Q: The site on this target, a DUF6922 domain-containing protein from Chitinophagaceae, mixes aromatic rings with charged side chains. How does a minibinder cover the rings without cutting those charges off from water and leaving them unpaired?

The target sequence is: MQGPNLHKRLFWEYDFDRIDWQKESVGIIGRVIERGTEQEWKELIRYYSEQKVISTLKNDIKFLPDYSINDVCHYFKLKPEELLCYIRKQSRPGHWDL

The starting binder is: SAARRAALIAFRERVRREQRREYRKVLDVLLSPAIGPEEERRYVEKKRELLDRFAATIEAIERAIAQ

Folding the sequences together gives this model.
């Protein structure tokens, strides 16, 4: 068992059988959070650990659409202010609603 | 044939490079410190559309390779 059980179509830009799941973790986590099913979220957590997934969301992912921010906060019991992508969004001109 | 398969594999990789470039342009807009909420909304939708189309294109090429 080398990689997580994730749908190949999520990763169109890769040669799927050669993905370095550890090196690419930030991009993979972001992609699954935004486009994955609930089962794929569970698989993400199984493969990377919940701690790594939450840390990546808090510290490394620079953009998520508002609906994904809402889903993350609901699922993991987080506040938007804990997420880098939300902090970055709040620093922009204009108004952002969640 | 081996020649056909090799040509399709090369074509897939060229398509992936073009797709990565287009995706990067969309991401650069979404990561810009200057965008407003209307532009963000448009580019989020554009990103969803591109990703769906990009995946479908790669799948079609891979089906052709498997033949």
């Amino acid at each position: 068992m080398q990689g997580p059980n994730l749908h190949k179509r999520l990763f169109w830009e890769y040669d799927f059988d050669r993905i370095d799941w550890q090196k690419e973790s930030v991009g993979i986590i972001g992609r699954v959070i935004e486009r994955g099913t609930e089962q794929e979220w569970k698989e993400l957590i199984r493969y990377y650990s919940e701690q790594k997934v939450i840390s990546t969301l808090k510290n490394d992912i620079k953009f998520l659409p508002d609906y994904s921010i809402n889903d993350v906060c609901h699922y993991f019991k987080l506040k938007p202010e804990e997420l880098l992508c939300y902090i970055r969004k709040q620093s922009r001109p204009g108004h952002w609603d969640l | 044939s081996a020649a056909r398969r090799a040509a399709l594999i090369a074509f897939r990789e060229r398509v992936r490079r073009e797709q990565r470039r287009e995706y990067r342009k969309v991401l650069d807009v979404l990561l810009s410190p200057a965008i407003g909420p209307e532009e963000e909304r448009r580019y989020v939708e554009k990103k969803r559309e591109l990703l769906d189309r990009f995946a479908a294109t790669i799948e079609a090429i891979e089906r052709a390779i498997a033949q």

A: This binder approaches with two helices joined by a short loop. Nothing here is measured in a lab: structures and outcomes alike are computed predictions. Each trial makes one mutation in the best binder so far, called the reference, and is compared with it.

Q: The first trial changes Tyr23 to Glu, in the binder's first helix. What happens?

A: The tyrosine only grazes the target's Arg31. With glutamate, the modelled interface deteriorates, and the starting design remains the reference. Glu23 forms a salt bridge with Arg31 but also sits near the target's Glu13, so repulsion may outweigh the new pairing.

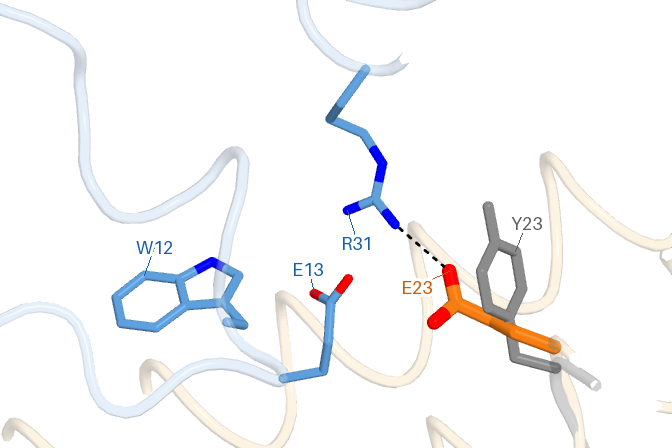
Tyr23 to Glu, with the old side chain in gray, the new one in orange, and target Trp12, Glu13 and Arg31 in blue. Throughout, dashed lines are the polar contacts of just the one model drawn; only those that persist from model to model count as bonds in the text.

Q: What about Val44 to Ile, in the second helix?

A: Valine rests against the target's Phe63 and Pro65. The mutation is disfavored by the calculation and is dropped. Isoleucine keeps both contacts, but binder Ser32 loses its backbone hydrogen bond to target Arg92, and binder Glu40 leaves Phe63. The extra carbon may push neighboring contacts apart.

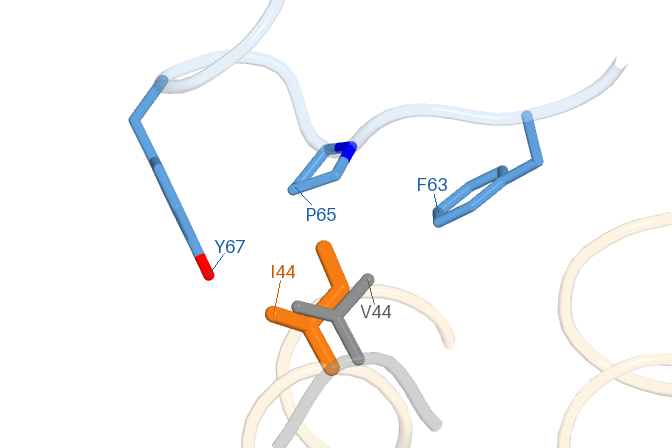
Val44 to Ile, with target Phe63, Pro65 and Tyr67.

Q: And Tyr23 to Phe?

A: This removes the hydroxyl from the ring that skims target Arg31. The modelled interface improves, and Phe23 joins the reference. It lies against the target's Trp12, which binder Arg20 now also touches. Without a hydroxyl needing water or a partner, the ring probably settles more easily against the tryptophan.

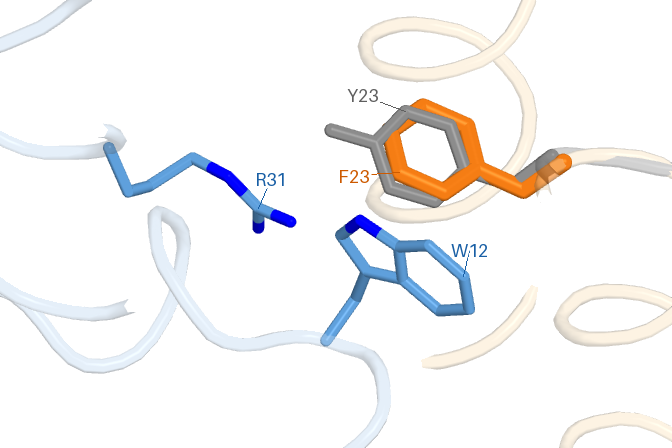
Tyr23 to Phe, beside target Trp12 and Arg31.

Q: How does Ala34 to Pro fare in the binder's loop?

A: Alanine makes only glancing contact with target Pro93. Proline is predicted to be very harmful, so alanine stays. Pro34 finds no lasting partner, and binder Gln19, Arg20 and Phe23 all lose target Trp12, although binder Ile58 gains it and other contacts appear. A stiffer loop may shift how the helices meet the target.

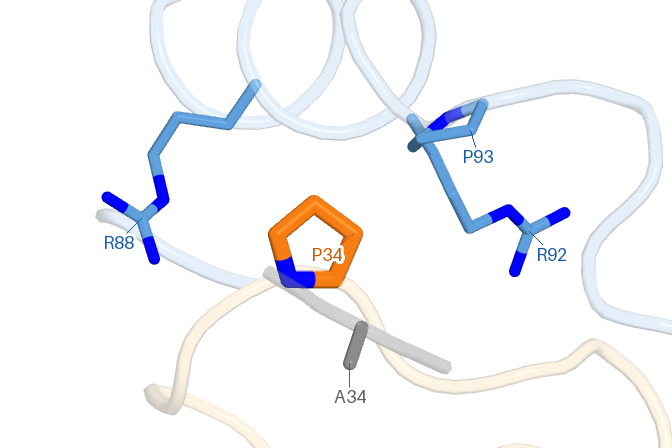
Ala34 to Pro, with target Arg88, Arg92 and Pro93.

Q: What does Glu40 to Ala do?

A: Early in the second helix, this glutamate touches the target's Phe63 and Trp96 and forms salt bridges with its Lys89 and Arg92, while lying near its negative Asp66. Alanine is strongly disfavored and is not kept. The binder can no longer be placed reliably, which suggests that the bridges and packing matter more than any repulsion from Asp66.

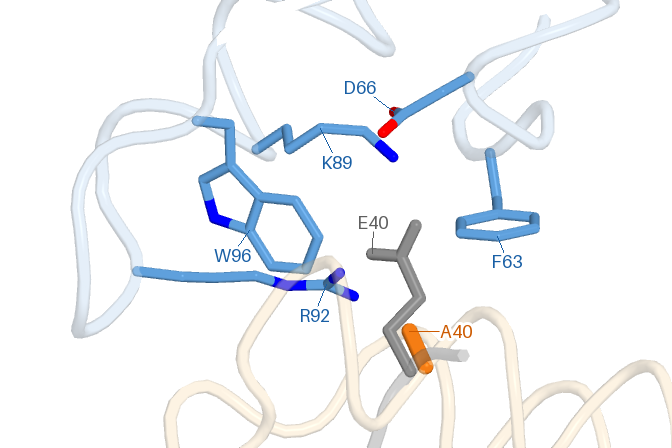
Glu40 to Ala, overlaid on the reference pose, with target Phe63, Asp66, Lys89, Arg92 and Trp96.

Q: What follows from Phe23 to Ser?

A: The phenyl ring sits against target Trp12. With serine, the modelled interface deteriorates sharply, so Phe23 remains. Serine makes no consistent target contact, and binder Gln19, Arg20 and Leu51 lose Trp12 too. Among other shifts, the binder's Glu13 approaches the target's like-charged Asp15. The ring seems to hold together a cluster that a small polar group cannot support.

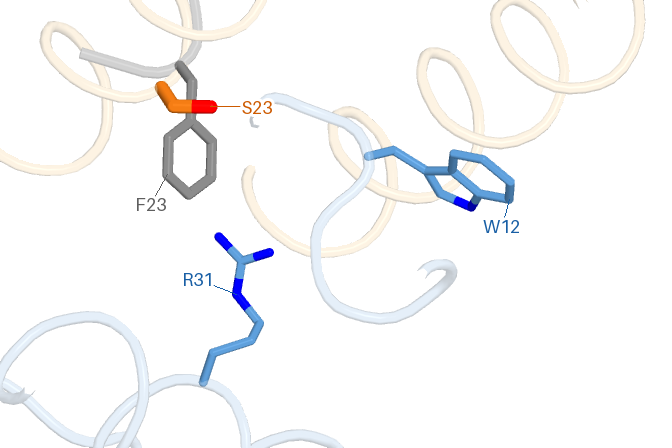
Phe23 to Ser, with target Trp12 and Arg31.

Q: And Leu30 to Arg, near the end of the first helix?

A: Leucine leans on target Phe63, and its backbone hydrogen bonds to target Arg92. The mutation is predicted to impair binding severely and is discarded. No dependable arrangement emerges, so new contacts cannot be read. A long, positive side chain plausibly fits badly in a nonpolar spot bordered by the target's own positive charges.

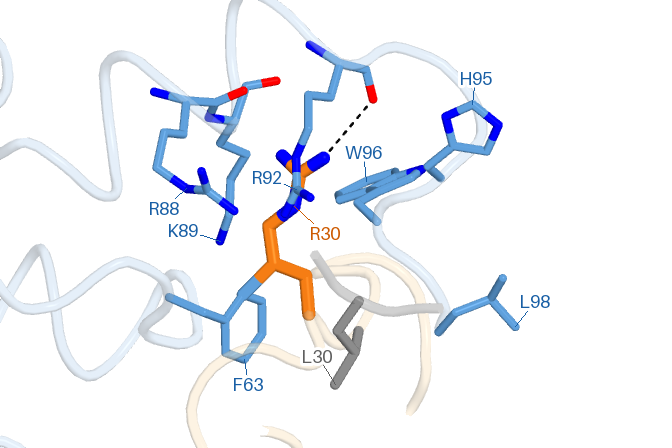
Leu30 to Arg, with target Phe63, Arg88, Lys89, Arg92, His95, Trp96 and Leu98.

Q: How about Phe54 to Met, in the second helix?

A: Phe54 contacts target Trp12 in the reference. The calculation heavily disfavors methionine, and the reference stands. Met54 touches the target's Glu13 instead, and far along the interface binder Pro37 loses target Trp96. A flexible chain may be a poor substitute for a broad, rigid ring at this position.

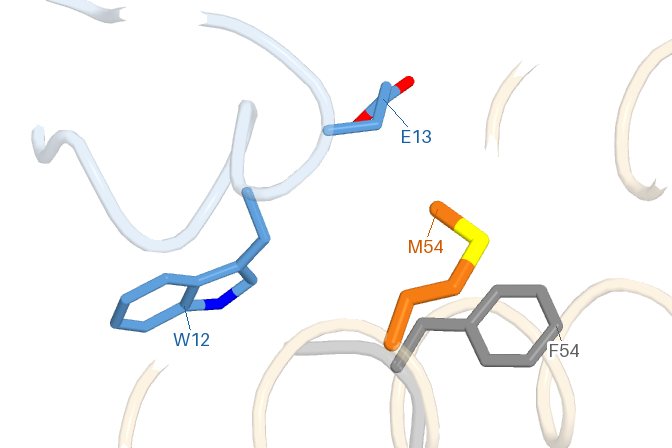
Phe54 to Met, near target Trp12 and Glu13.

Q: What comes of Arg20 to Val, in the first helix?

A: Arginine touches the target's Trp12 and Glu13 and hydrogen bonds to the backbone of that glutamate. Valine is predicted to improve binding and is carried forward. The hydrogen bond goes, but Val20 keeps the Trp12 contact, and binder Ile58 now reaches that ring too. A compact nonpolar group may let the helices close around the tryptophan.

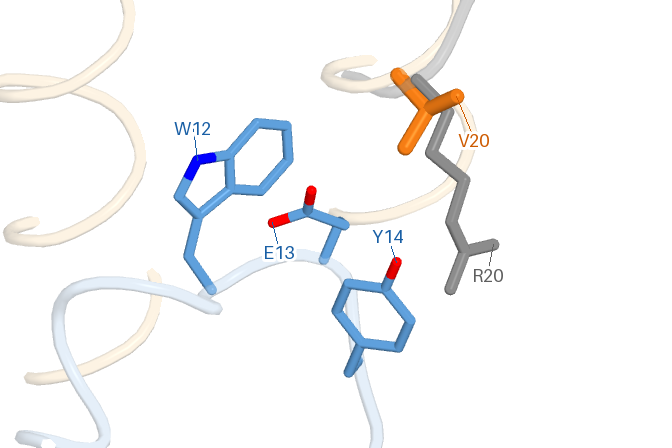
Arg20 to Val, with target Trp12, Glu13 and Tyr14.

Q: And Lys47 to Leu?

A: This lysine, midway along the second helix, forms a salt bridge with target Glu34. Leucine is predicted to be very harmful, so lysine is retained. The binder's placement becomes uncertain. A likely reason is that leucine would cover the glutamate while offering it no opposite charge.

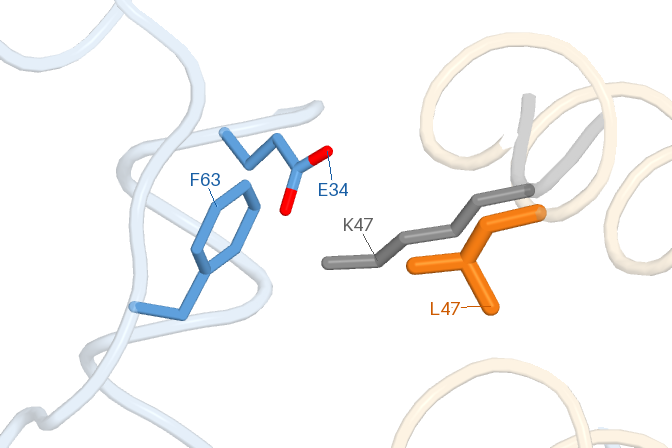
Lys47 to Leu, overlaid on the reference pose, with target Glu34 and Phe63.

Q: What is the effect of Ile35 to Pro, in the loop?

A: Isoleucine lies along target Arg92. The modelled interface deteriorates greatly, and the mutation is left behind. The prediction settles on no trustworthy complex. Proline both shortens the side chain and restricts the backbone, and either change could be responsible.

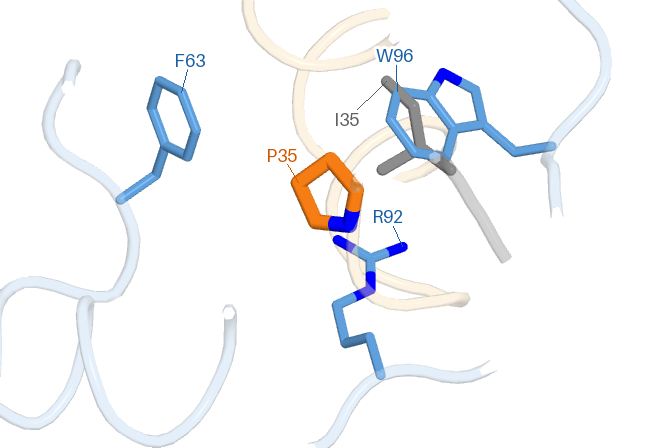
Ile35 to Pro, with target Phe63, Arg92 and Trp96.

Q: How does Leu31 to Asp turn out?

A: At the end of the first helix, leucine touches target Lys62, and its backbone hydrogen bonds to target Arg88. Aspartate is strongly disfavored by the calculation, so Leu31 stays. Asp31 trades those contacts for a salt bridge with Arg88. Elsewhere, binder Lys47 presses against target Glu34, and binder Arg48 nears the target's like-charged Arg35. The new charge pair apparently cannot repay the lost packing and backbone bond.

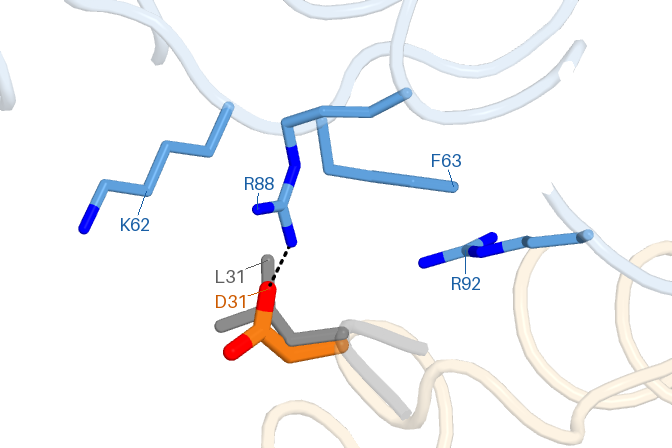
Leu31 to Asp, with target Lys62, Phe63, Arg88 and Arg92.

Q: What about Pro37 to Gly, where the second helix begins?

A: Proline rests on target Trp96. Glycine is predicted to impair binding greatly and is not adopted. No convincing placement is found. Glycine removes the ring that meets the tryptophan, and its flexibility may also loosen the start of the helix.

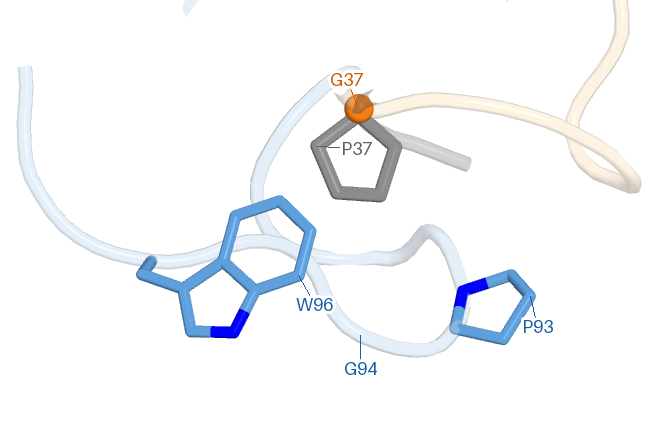
Pro37 to Gly, overlaid on the reference pose, with target Pro93, Gly94 and Trp96.

Q: And Gln19 to Met, in the first helix?

A: Glutamine touches target Trp12. Methionine is favored by the calculation and becomes part of the reference. It meets the same ring, and its nonpolar thioether probably suits that surface better than an amide does. Binder Arg48 also moves near target Arg35, a pairing of like charges that does not explain the gain.

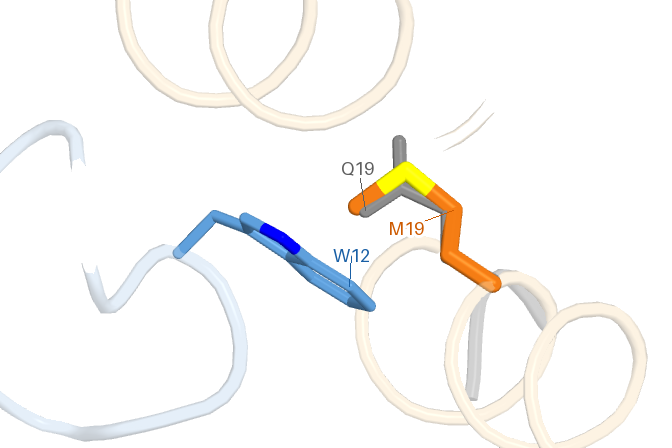
Gln19 to Met, beside target Trp12.

Q: What happens with Phe23 to Val?

A: Phe23 still lies against target Trp12, now alongside binder Met19 and Val20. Valine is predicted to be harmful, and phenylalanine is kept. Val23 also touches Trp12, but binder Leu51 loses target Arg31, and binder Arg48 moves away from target Arg35. Being nonpolar seems to be only part of the requirement, with the larger ring filling the space better.

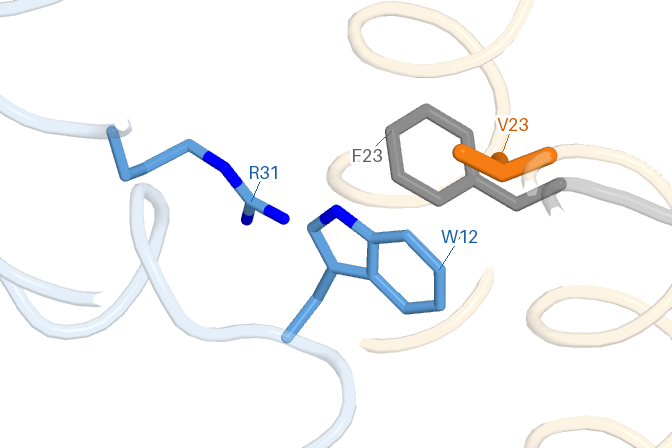
Phe23 to Val, with target Trp12 and Arg31.

Q: How does Leu30 to Phe fare?

A: Leucine meets target Phe63 with its side chain and target Arg92 with its backbone. The modelled interface deteriorates severely, so Leu30 remains. Phenylalanine preserves both contacts, while binder Pro37 gains target Gly94 and binder Arg48 withdraws from target Arg35. These contacts do not explain the loss, though the ring may be too bulky or rigid for this spot.

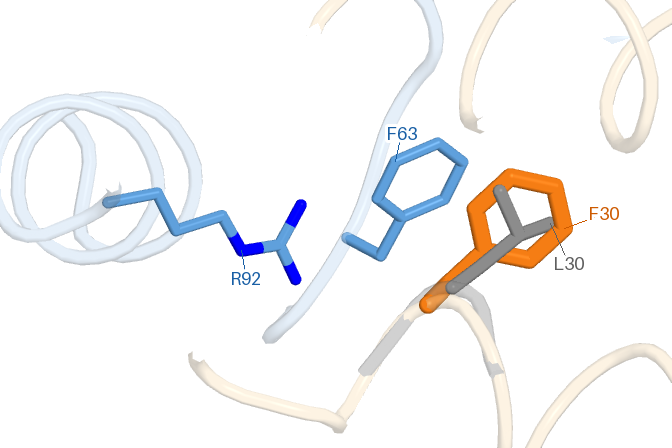
Leu30 to Phe, with target Phe63 and Arg92.

Q: Which design is best overall?

A: It is the one carrying Tyr23 to Phe, Arg20 to Val and Gln19 to Met. The calculation favors it by a wide margin over the start, and its interface is predicted with confidence.

Its sequence is: SAARRAALIAFRERVRREMVREFRKVLDVLLSPAIGPEEERRYVEKKRELLDRFAATIEAIERAIAQ

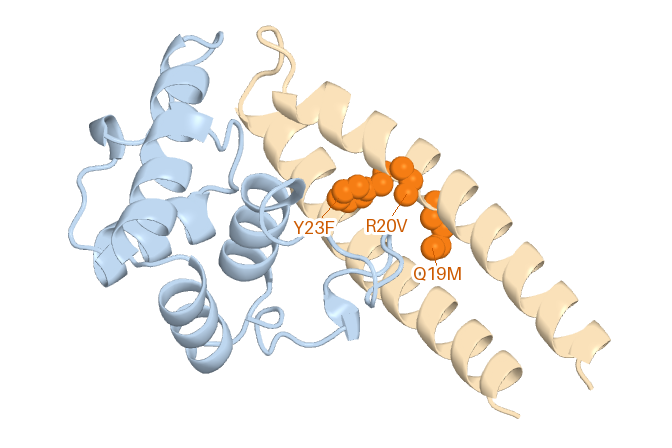
The whole final complex, with the target in pale blue, the binder in pale orange, and the changed side chains Met19, Val20 and Phe23 as orange spheres.

Q: What does this target want from a binder?

A: The predictions favor a nonpolar cradle around the target's Trp12. Every improvement comes there, from binder Met19, Val20 and Phe23, which join Leu51, Phe54 and Ile58 of the second helix. Phenylalanine is the preferred residue among those tried at both 23 and 54.

Around the target's Lys62, Phe63, Arg92 and Trp96, they favor the shapes already present in the binder: leucines at 30 and 31, isoleucine at 35, proline at 37 and valine at 44. They also favor matched charges, with binder Glu40 facing target Lys89 and Arg92, and binder Lys47 facing target Glu34. The binder's Arg16 adds modelled hydrogen bonds, and its Asp52, Glu59 and Glu62 add salt bridges, but no trial tests their worth.

The predictions argue against proline at loop positions 34 and 35, extra bulk at 30 or 44, glycine at 37, and small or charged residues at 23. They also discourage giving up the charges at 40 and 47, or trading the packing at 31 for a new salt bridge.